Tuning a nanobody against the connector protein YcgZ

The target is YcgZ, a two-component-system connector protein from unclassified Erwinia; the chain used may be only one domain of it. The binder is a nanobody of 124 residues. Both chains are numbered sequentially as shown, so binder numbers don't follow an antibody scheme.

Target sequence: MRQSGHESENAENHSHFISSPSLPSQQETMGKIVVEILRSGEPLNRKSLCARLLGHLEAASSQEQERHYHQLIELLFGRT

Starting binder sequence: QVQLVESGGGLVQAGGSLTLSCVASGRTESIYMMGWFRQAPGKEREFVAAITTSTGSTNYADSVKGRFTISRDDAKNTVYLQMNSLKPEETAVYYCAALVATTVGGRIEVDEYWGQGTQVTVSS

A model of the two together, with the target as the first chain:
Amino acid sequence: MRQSGHESENAENHSHFISSPSLPSQQETMGKIVVEILRSGEPLNRKSLCARLLGHLEAASSQEQERHYHQLIELLFGRT
Amino acid sequence: QVQLVESGGGLVQAGGSLTLSCVASGRTESIYMMGWFRQAPGKEREFVAAITTSTGSTNYADSVKGRFTISRDDAKNTVYLQMNSLKPEETAVYYCAALVATTVGGRIEVDEYWGQGTQVTVSS
Repeated sequence: MRQSGHESENAENHSHFISSPSLPSQQETMGKIVVEILRSGEPLNRKSLCARLLGHLEAASSQEQERHYHQLIELLFGRT
Repeated sequence: QVQLVESGGGLVQAGGSLTLSCVASGRTESIYMMGWFRQAPGKEREFVAAITTSTGSTNYADSVKGRFTISRDDAKNTVYLQMNSLKPEETAVYYCAALVATTVGGRIEVDEYWGQGTQVTVSS
């Protein structure tokens, strides 16, 4: 006999709060980038942030990911 | 190295139009994004519009959406800002800027370059 009751209920209310499937927020991405830079020993500044964001943009696998990184680079553009 | 030269500024009546041009020269193949910024007397420099060179994607400040259009002529390495329905509060020095990305030793290096600016004066 199969074990048909092992599935757990997902929090369907969760889906109402997500505007982008599986994408982090802008705040989460920027926080991750800052930690990456600090761990690398590079200076933390707008240039190093943009460089890391461009690297992630080049590795992006979907249009949604590309837009996410592009928008972050736009926030930094001209702030030097 | 990238050099940026703006042109097209001048005096215009409120409600009028101007087209700004920005010509890029030098190592232009590494330009990722070009844009326009402006600085009014006594105010901080603010973003106006940007265009990504590889995709042509554009972005605008909310205050200019529907009135300003950024475009690029890839063959001339020139970015344009068409400004319509100009308002007196848009009097400012307009700057062209370029975000340049190169790969050196497997790492991305980023620099920003700025033009000298062009004056736009909108009389009421």

No experiment stands behind this account: the structures and the effects on binding are all model predictions.

The site on the target is mostly helical. Its greasy part is formed by C50, A51, L54, L57, I73 and F77, with H70 beside it. Charged residues surround this patch: E42, E58 and E74 are acidic, R46, K47 and R67 basic. The chain ends close by, at G78 and T80.

In the starting binder, Y32 of CDR1 lay against L54, L57, H70 and I73 and hydrogen-bonded to H70. Its neighbor M33 met E74 and F77. From CDR2, A50 touched F77, T52 touched H70, and N59 hydrogen-bonded to E74. CDR3 placed A97 and L99 on F77, I108 on A51 and L54, and V110 on C50 and A51, while R107 and D111 formed salt bridges with E42 and K47. This design served as the reference at the outset.

1. Here Y32D/G35A/N59F was examined, and predicted binding to the target was greatly diminished by it. The reference stayed as it was. Y32 had held the greasy patch and H70, G35 had only grazed F77, and N59 had bonded to E74. The model could not place the variant reliably, so its new contacts can't be read. Putting a charged aspartate where an aromatic ring had met L54, L57 and I73 probably hurt, but the three edits weren't separated.

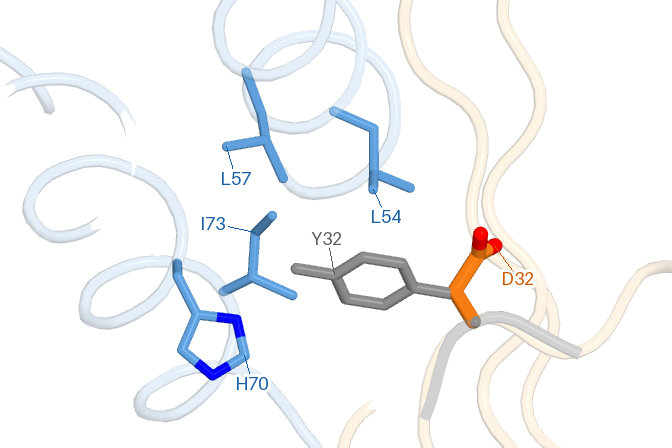
Close-up of Y32D, with the variant laid onto the earlier design's pose, near target residues L54, L57, H70 and I73; the old side chain is gray, the new one orange and the target's residues blue. The close-ups each come from a single predicted structure, whose polar contacts are dashed; the discussion ignores those that don't recur across predictions.

2. The effect of Y32D/T52G/A97S/L99G on binding was predicted to be strongly detrimental, and the reference was kept. Besides Y32, the edits touched T52, which had met H70, and A97 and L99, which had both met F77. Again no trustworthy placement came out. Glycine has no side chain to offer F77 in place of leucine, which is a likely part of the loss, though the set can't be divided.

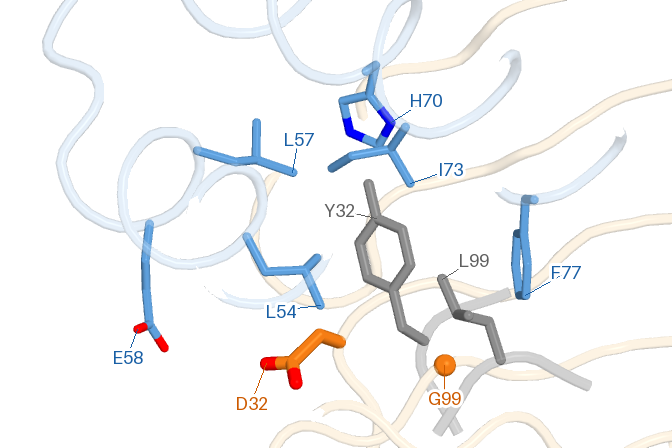
Close-up of Y32D and L99G near target residues L54, L57, E58, H70, I73 and F77.

3. Mutation: M33I; predicted binding: much improved relative to the reference. This single edit was carried forward. M33 had touched E74 and F77; I33 kept both and added I73. Around it, F47 of the framework now reached F77 and G78, while N59 no longer packed on E74. A compact aliphatic side chain probably suits the greasy surface of I73 and F77.

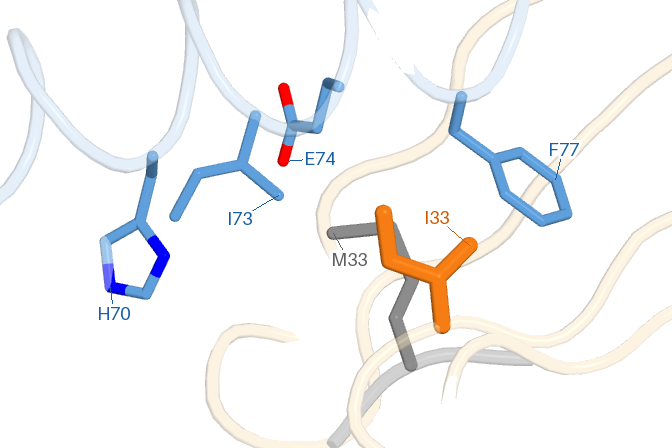
Close-up of M33I near target residues H70, I73, E74 and F77.

4. The binder was altered by T55I, and its predicted grip on the target was thereby much loosened. The edit was dropped. T55 in CDR2 had rested on H70; I55 sat against E66 instead, and I33 lost its contact with E74. An aliphatic side chain gains little from an acidic neighbor, which may explain part of the drop.

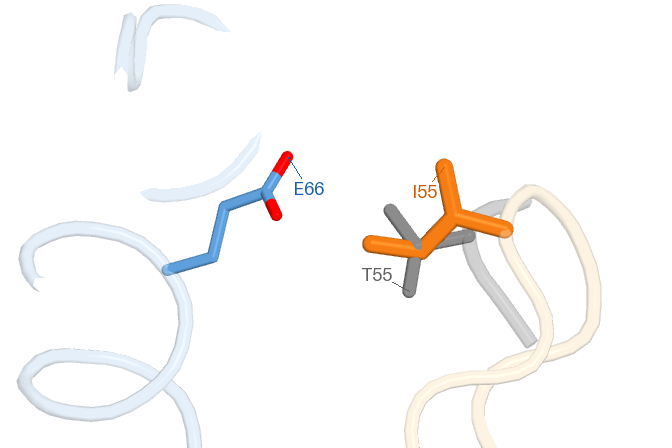
Close-up of T55I, with the old binder laid onto the new pose, near target residue E66.

5. Think of M34T/T103R/I108F as a predicted upgrade to binding over the reference. All three edits were carried forward, joining M33I. T34, like M34, only grazed F77. T103 had made no steady contact, whereas R103 formed a salt bridge with E58. I108 had covered A51 and L54, and F108 extended that to G55 and E58. The new charge pair and the larger ring are plausible sources of the gain, but no variant tested them singly.

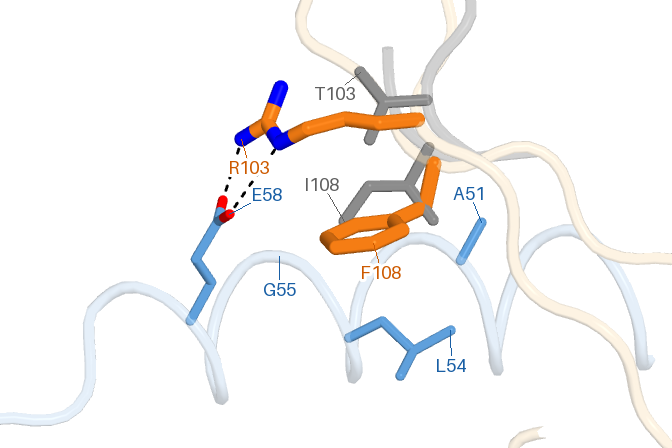
Close-up of I108F and T103R near target residues A51, L54, G55 and E58.

6. Evaluated next was S57R, and this binder was predicted to bind far more weakly than the reference, which therefore stood. S57 in CDR2 had barely reached E74. R57 packed on Q71 and E74 and made a salt bridge with E74, an apparently sensible pairing of opposite charges. The only contact lost elsewhere was F37's with T80. The contacts don't explain so large a fall.

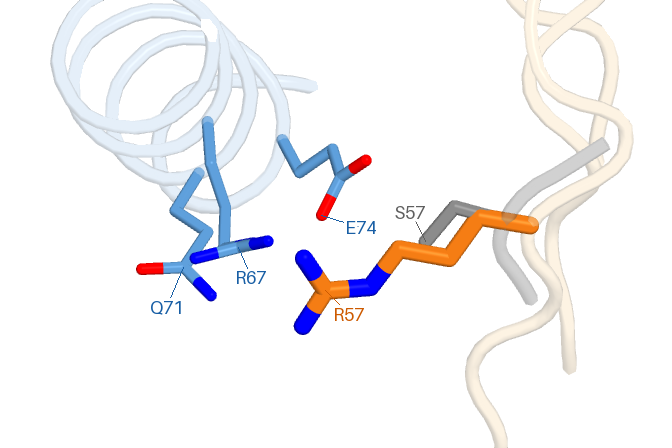
Close-up of S57R near target residues R67, Q71 and E74.

7. Here Y32G/T52A/N59Y/V110Y was examined, and predicted binding was greatly diminished by it. The reference was unchanged. Y32 still held L54, L57, H70 and I73; T52 and N59 each hydrogen-bonded to E74; V110 covered C50 and A51. The variant's position on the target was too uncertain to give new contacts. Glycine at 32 would remove the whole aromatic side chain, a probable cost, but the other three edits may also have contributed.

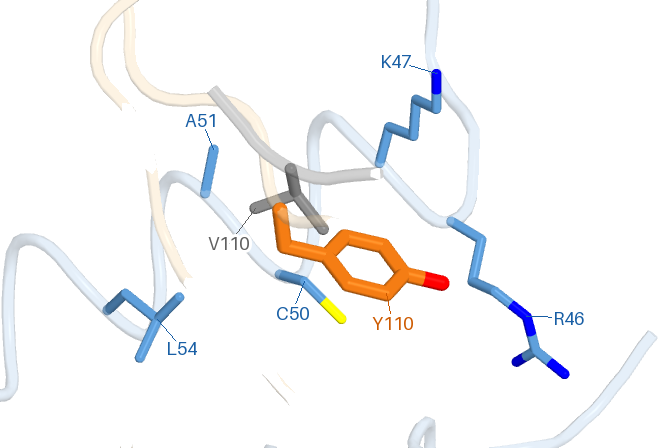
Close-up of V110Y near target residues R46, K47, C50, A51 and L54.

8. The effect of T52H on binding was predicted to be detrimental, and the reference was retained. T52 had hydrogen-bonded to E74. H52 kept that bond, added one to H70, and packed on both residues. Elsewhere, E112 gained contact with F77 and G78, while I33 lost I73 and F47 lost G78. On paper the edit gained more than it gave up, so the contacts don't account for the result.

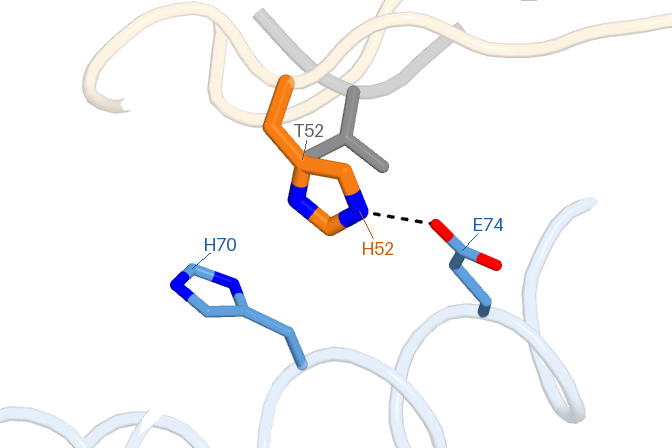
Close-up of T52H near target residues H70 and E74.

9. Mutation: T52I/T53I/S57R; predicted binding: weakened relative to the reference. None of these edits was kept. I52 exchanged the hydrogen bond to E74 for packing on H70 and E74. Position 53 had no steady contact before or after. R57 this time found no steady partner on the target, and an arginine whose charge goes unpaired may be a burden at an interface. The edits' separate shares are unknown.

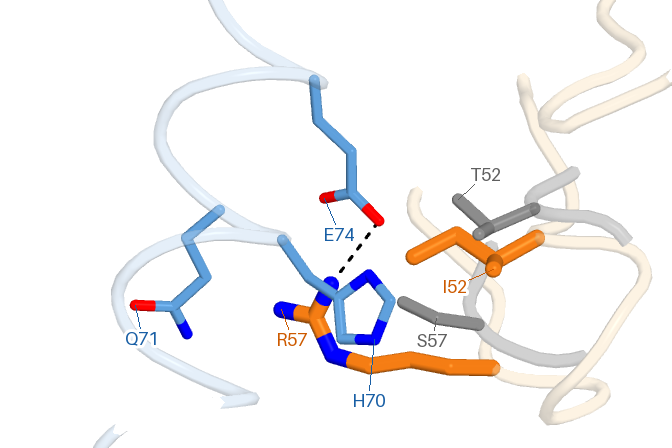
Close-up of T52I and S57R near target residues H70, Q71 and E74.

10. The binder was altered by A50S/S57T/L99I, and its predicted grip on the target was thereby loosened. The reference held. A50 had packed on F77, but S50 hydrogen-bonded to E74 instead. T57 merely brushed H70. I99 kept L99's contact with F77 and added C50. Trading a small nonpolar side chain for a polar one beside F77 may have cost something, though the combination leaves that open.

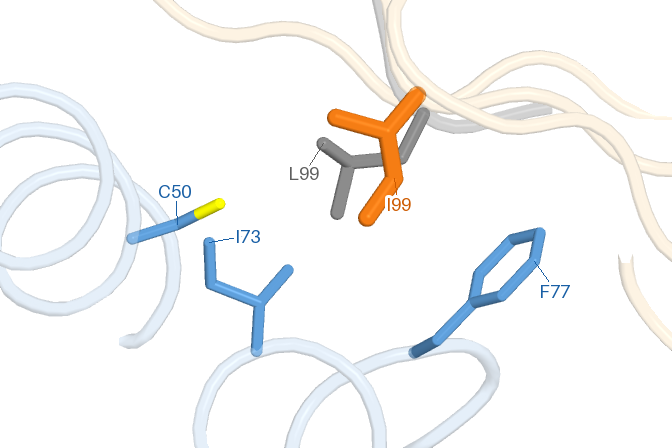
Close-up of L99I near target residues C50, I73 and F77.

11. Think of T55Y as a severe predicted downgrade to binding; the reference went on without it. T55 had packed on H70. Y55 only skimmed L57 and E66, and nearby T52 switched from its hydrogen bond with E74 to packing on H70. The tyrosine is much bulkier than threonine and perhaps could not occupy the same place beside H70.

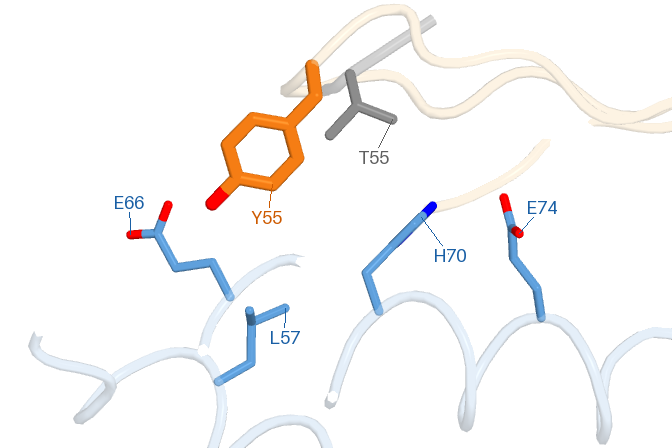
Close-up of T55Y near target residues L57, E66, H70 and E74.

12. Evaluated next was I33Q/A97T/D111E, and this binder was predicted to bind more weakly than the reference, which was kept. I33 had packed on I73, E74 and F77, whereas Q33 only grazed the last two. T97 lost A97's slight touch on F77. E111 preserved D111's salt bridge with K47. A polar amide is a poor match for I73 and F77, so Q33 is a reasonable suspect, though not an isolated one.

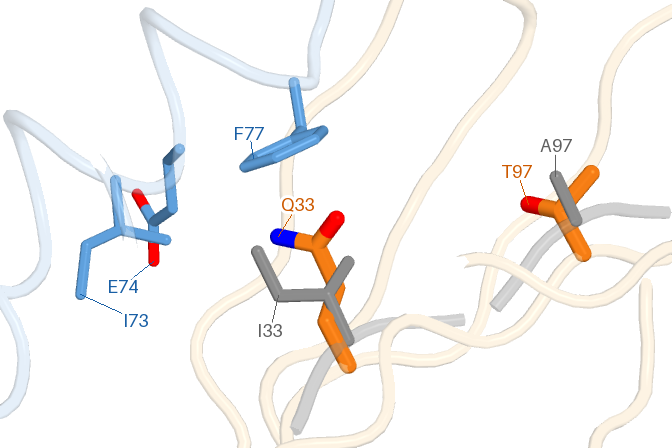
Close-up of I33Q and A97T near target residues I73, E74 and F77.

13. Here Y32M was examined, and predicted binding was greatly diminished by it. The reference kept its tyrosine. Y32 had packed on L54, L57, H70 and I73 and hydrogen-bonded to H70; M32 held only L54. T52 picked up a hydrogen bond to H70, but A50 lost F77. Methionine is greasy but has neither an aromatic ring nor a hydroxyl, and the loss probably reflects that. As a single edit, this is the cleanest test of position 32.

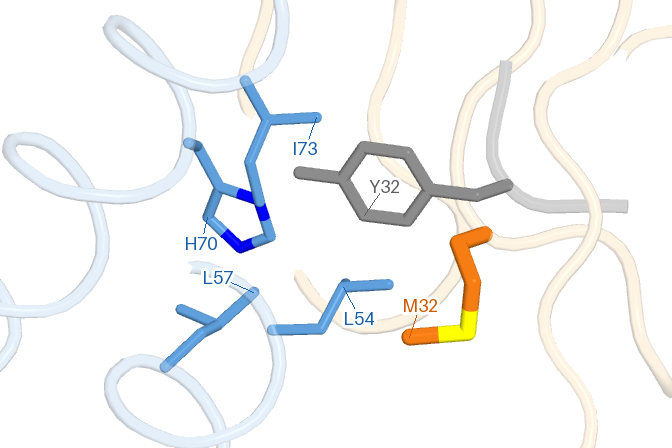
Close-up of Y32M near target residues L54, L57, H70 and I73.

14. The effect of I33K/T34M/T55V/F108I on binding was predicted to be strongly detrimental, so the reference stood. I33 had covered I73, E74 and F77, T55 had touched H70, and F108 had covered A51, L54, G55 and E58. The model gave no dependable position for the variant. A lysine's charge probably sits badly against I73 and F77, even with E74 nearby, but the four edits can't be told apart.

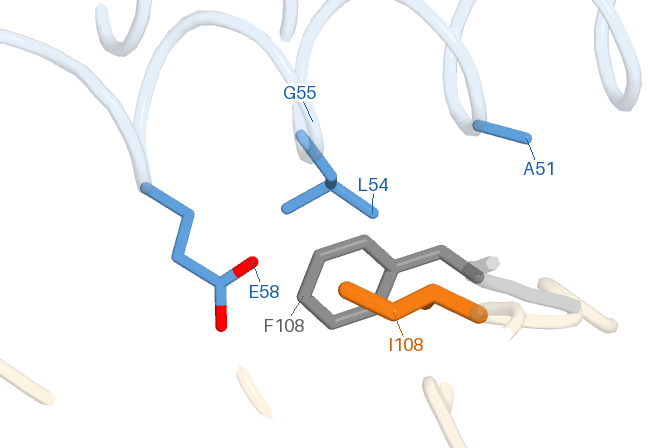
Close-up of F108I, with the variant laid onto the earlier design's pose, near target residues A51, L54, G55 and E58.

15. Mutation: G35A/L99V/R107Q; predicted binding: much weakened relative to the reference, which was left alone. A35 and V99 both packed on F77, though A50 lost its contact there. At 107, arginine's salt bridge with E42 became a hydrogen bond from glutamine. Removing the positive charge opposite an acidic residue likely contributed, even though it also relieved a nearby like charge, the target's R52.

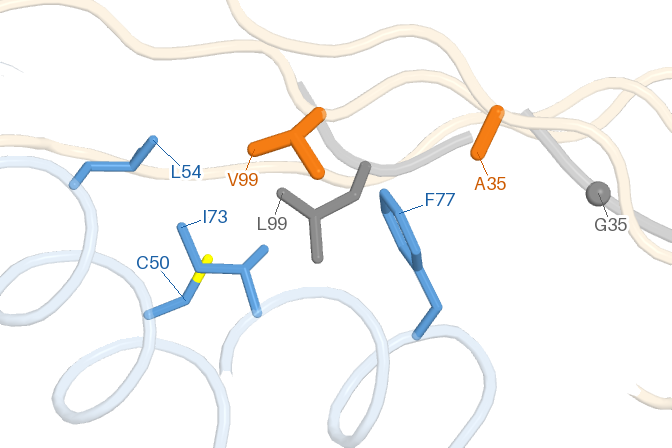
Close-up of L99V and G35A near target residues C50, L54, I73 and F77.

16. The binder was altered by T52I/T55I/S57R/E109V, and its predicted grip on the target was thereby tightened. All four edits were carried forward. I52 packed on H70 and E74, and I55 kept T55's place on H70. R57 packed on E74 and formed a salt bridge with it, despite R67's like charge nearby. V109, like E109, made no steady contact. Greasy packing beside H70 and a paired charge at E74 may explain the gain together; no single edit can claim it.

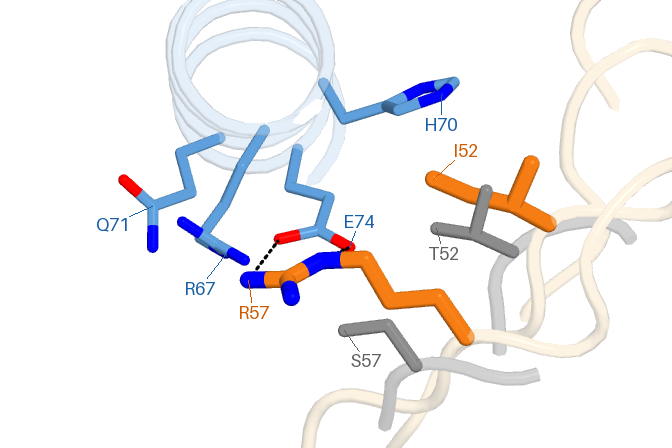
Close-up of S57R and T52I near target residues R67, H70, Q71 and E74.

17. Think of I33R/I52T/R103T/F108I as a severe predicted downgrade to binding; the reference was not changed. I33 had met E74 and F77, I52 had met H70 and E74, R103 had paired with E58, and F108 had covered A51, L54, G55 and E58. The variant's placement was too doubtful to read. Threonine at 103 can't form a salt bridge with E58, one probable cost among several.

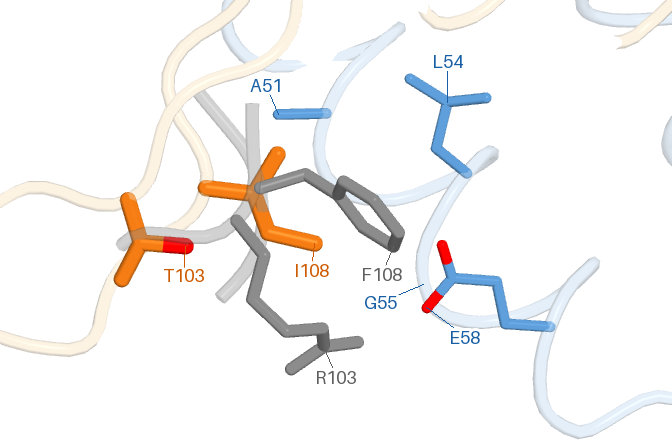
Close-up of F108I and R103T near target residues A51, L54, G55 and E58.

18. Evaluated next was E29S/I33S/T34M, and this binder was predicted to bind far more weakly than the reference, which again stood. Position 29 touched nothing steadily before or after, and M34 grazed F77 just as T34 had. S33 kept F77 but lost E74. Serine is small and polar, offering little greasy surface, so it may have driven the drop, though the edits came together.

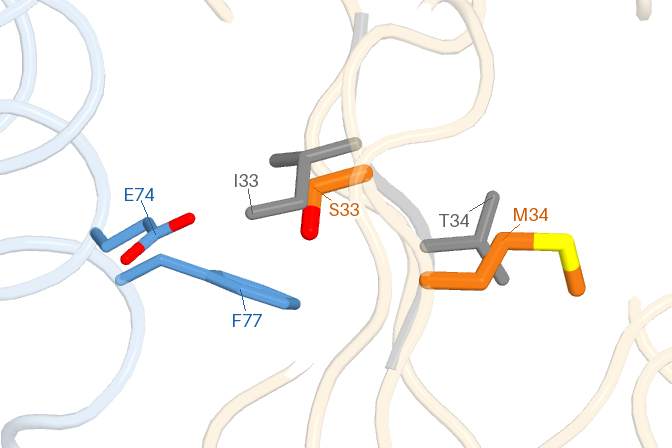
Close-up of I33S and T34M near target residues E74 and F77.

The overall best was therefore the design reached with candidate 16. It carries M33I/M34T/T52I/T55I/S57R/T103R/I108F/E109V and was predicted to bind far better than the starting binder.

Final binder sequence: QVQLVESGGGLVQAGGSLTLSCVASGRTESIYITGWFRQAPGKEREFVAAIITSIGRTNYADSVKGRFTISRDDAKNTVYLQMNSLKPEETAVYYCAALVATRVGGRFVVDEYWGQGTQVTVSS

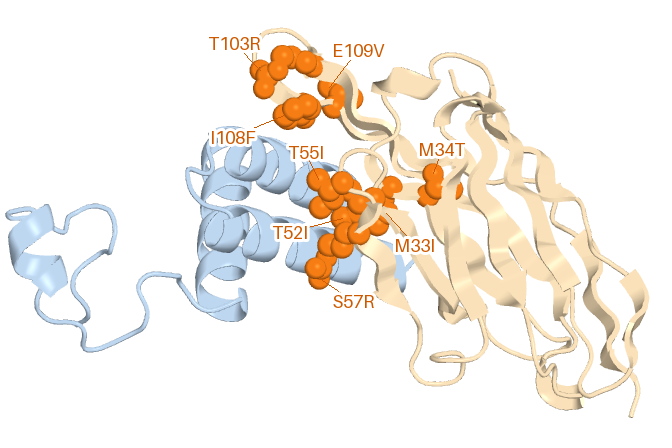
The whole final complex, with the target pale blue, the binder pale orange, and the side chains that differ from the start shown as orange spheres.

What this target wants, as far as the predictions go, is a greasy center with charges matched around it. They favor tyrosine at 32, against L54, L57, H70 and I73; even methionine alone was predicted to be costly there. At 33 they favor isoleucine, which came out ahead of methionine as a single edit. Glutamine, lysine, arginine and serine at 33 all appeared in candidates predicted to be weaker, though always with other edits.

In CDR3, the best design keeps A97 and L99 on F77, F108 over A51 and L54, and V110 on C50 and A51. Around them, R103 faces E58, R107 faces E42, and E112 faces R46. The support for basic residues at 103 and 107 comes only from grouped edits.

CDR2 calls for more caution. Isoleucine at 55 and arginine at 57 each looked poor alone in earlier references, yet both belong to the best design, alongside I52. The predictions favor them as a set in that background, not as portable improvements. What to avoid is clearer: losing the aromatic ring at 32, putting polar or charged side chains at 33, and assuming that an added contact will bring stronger predicted binding.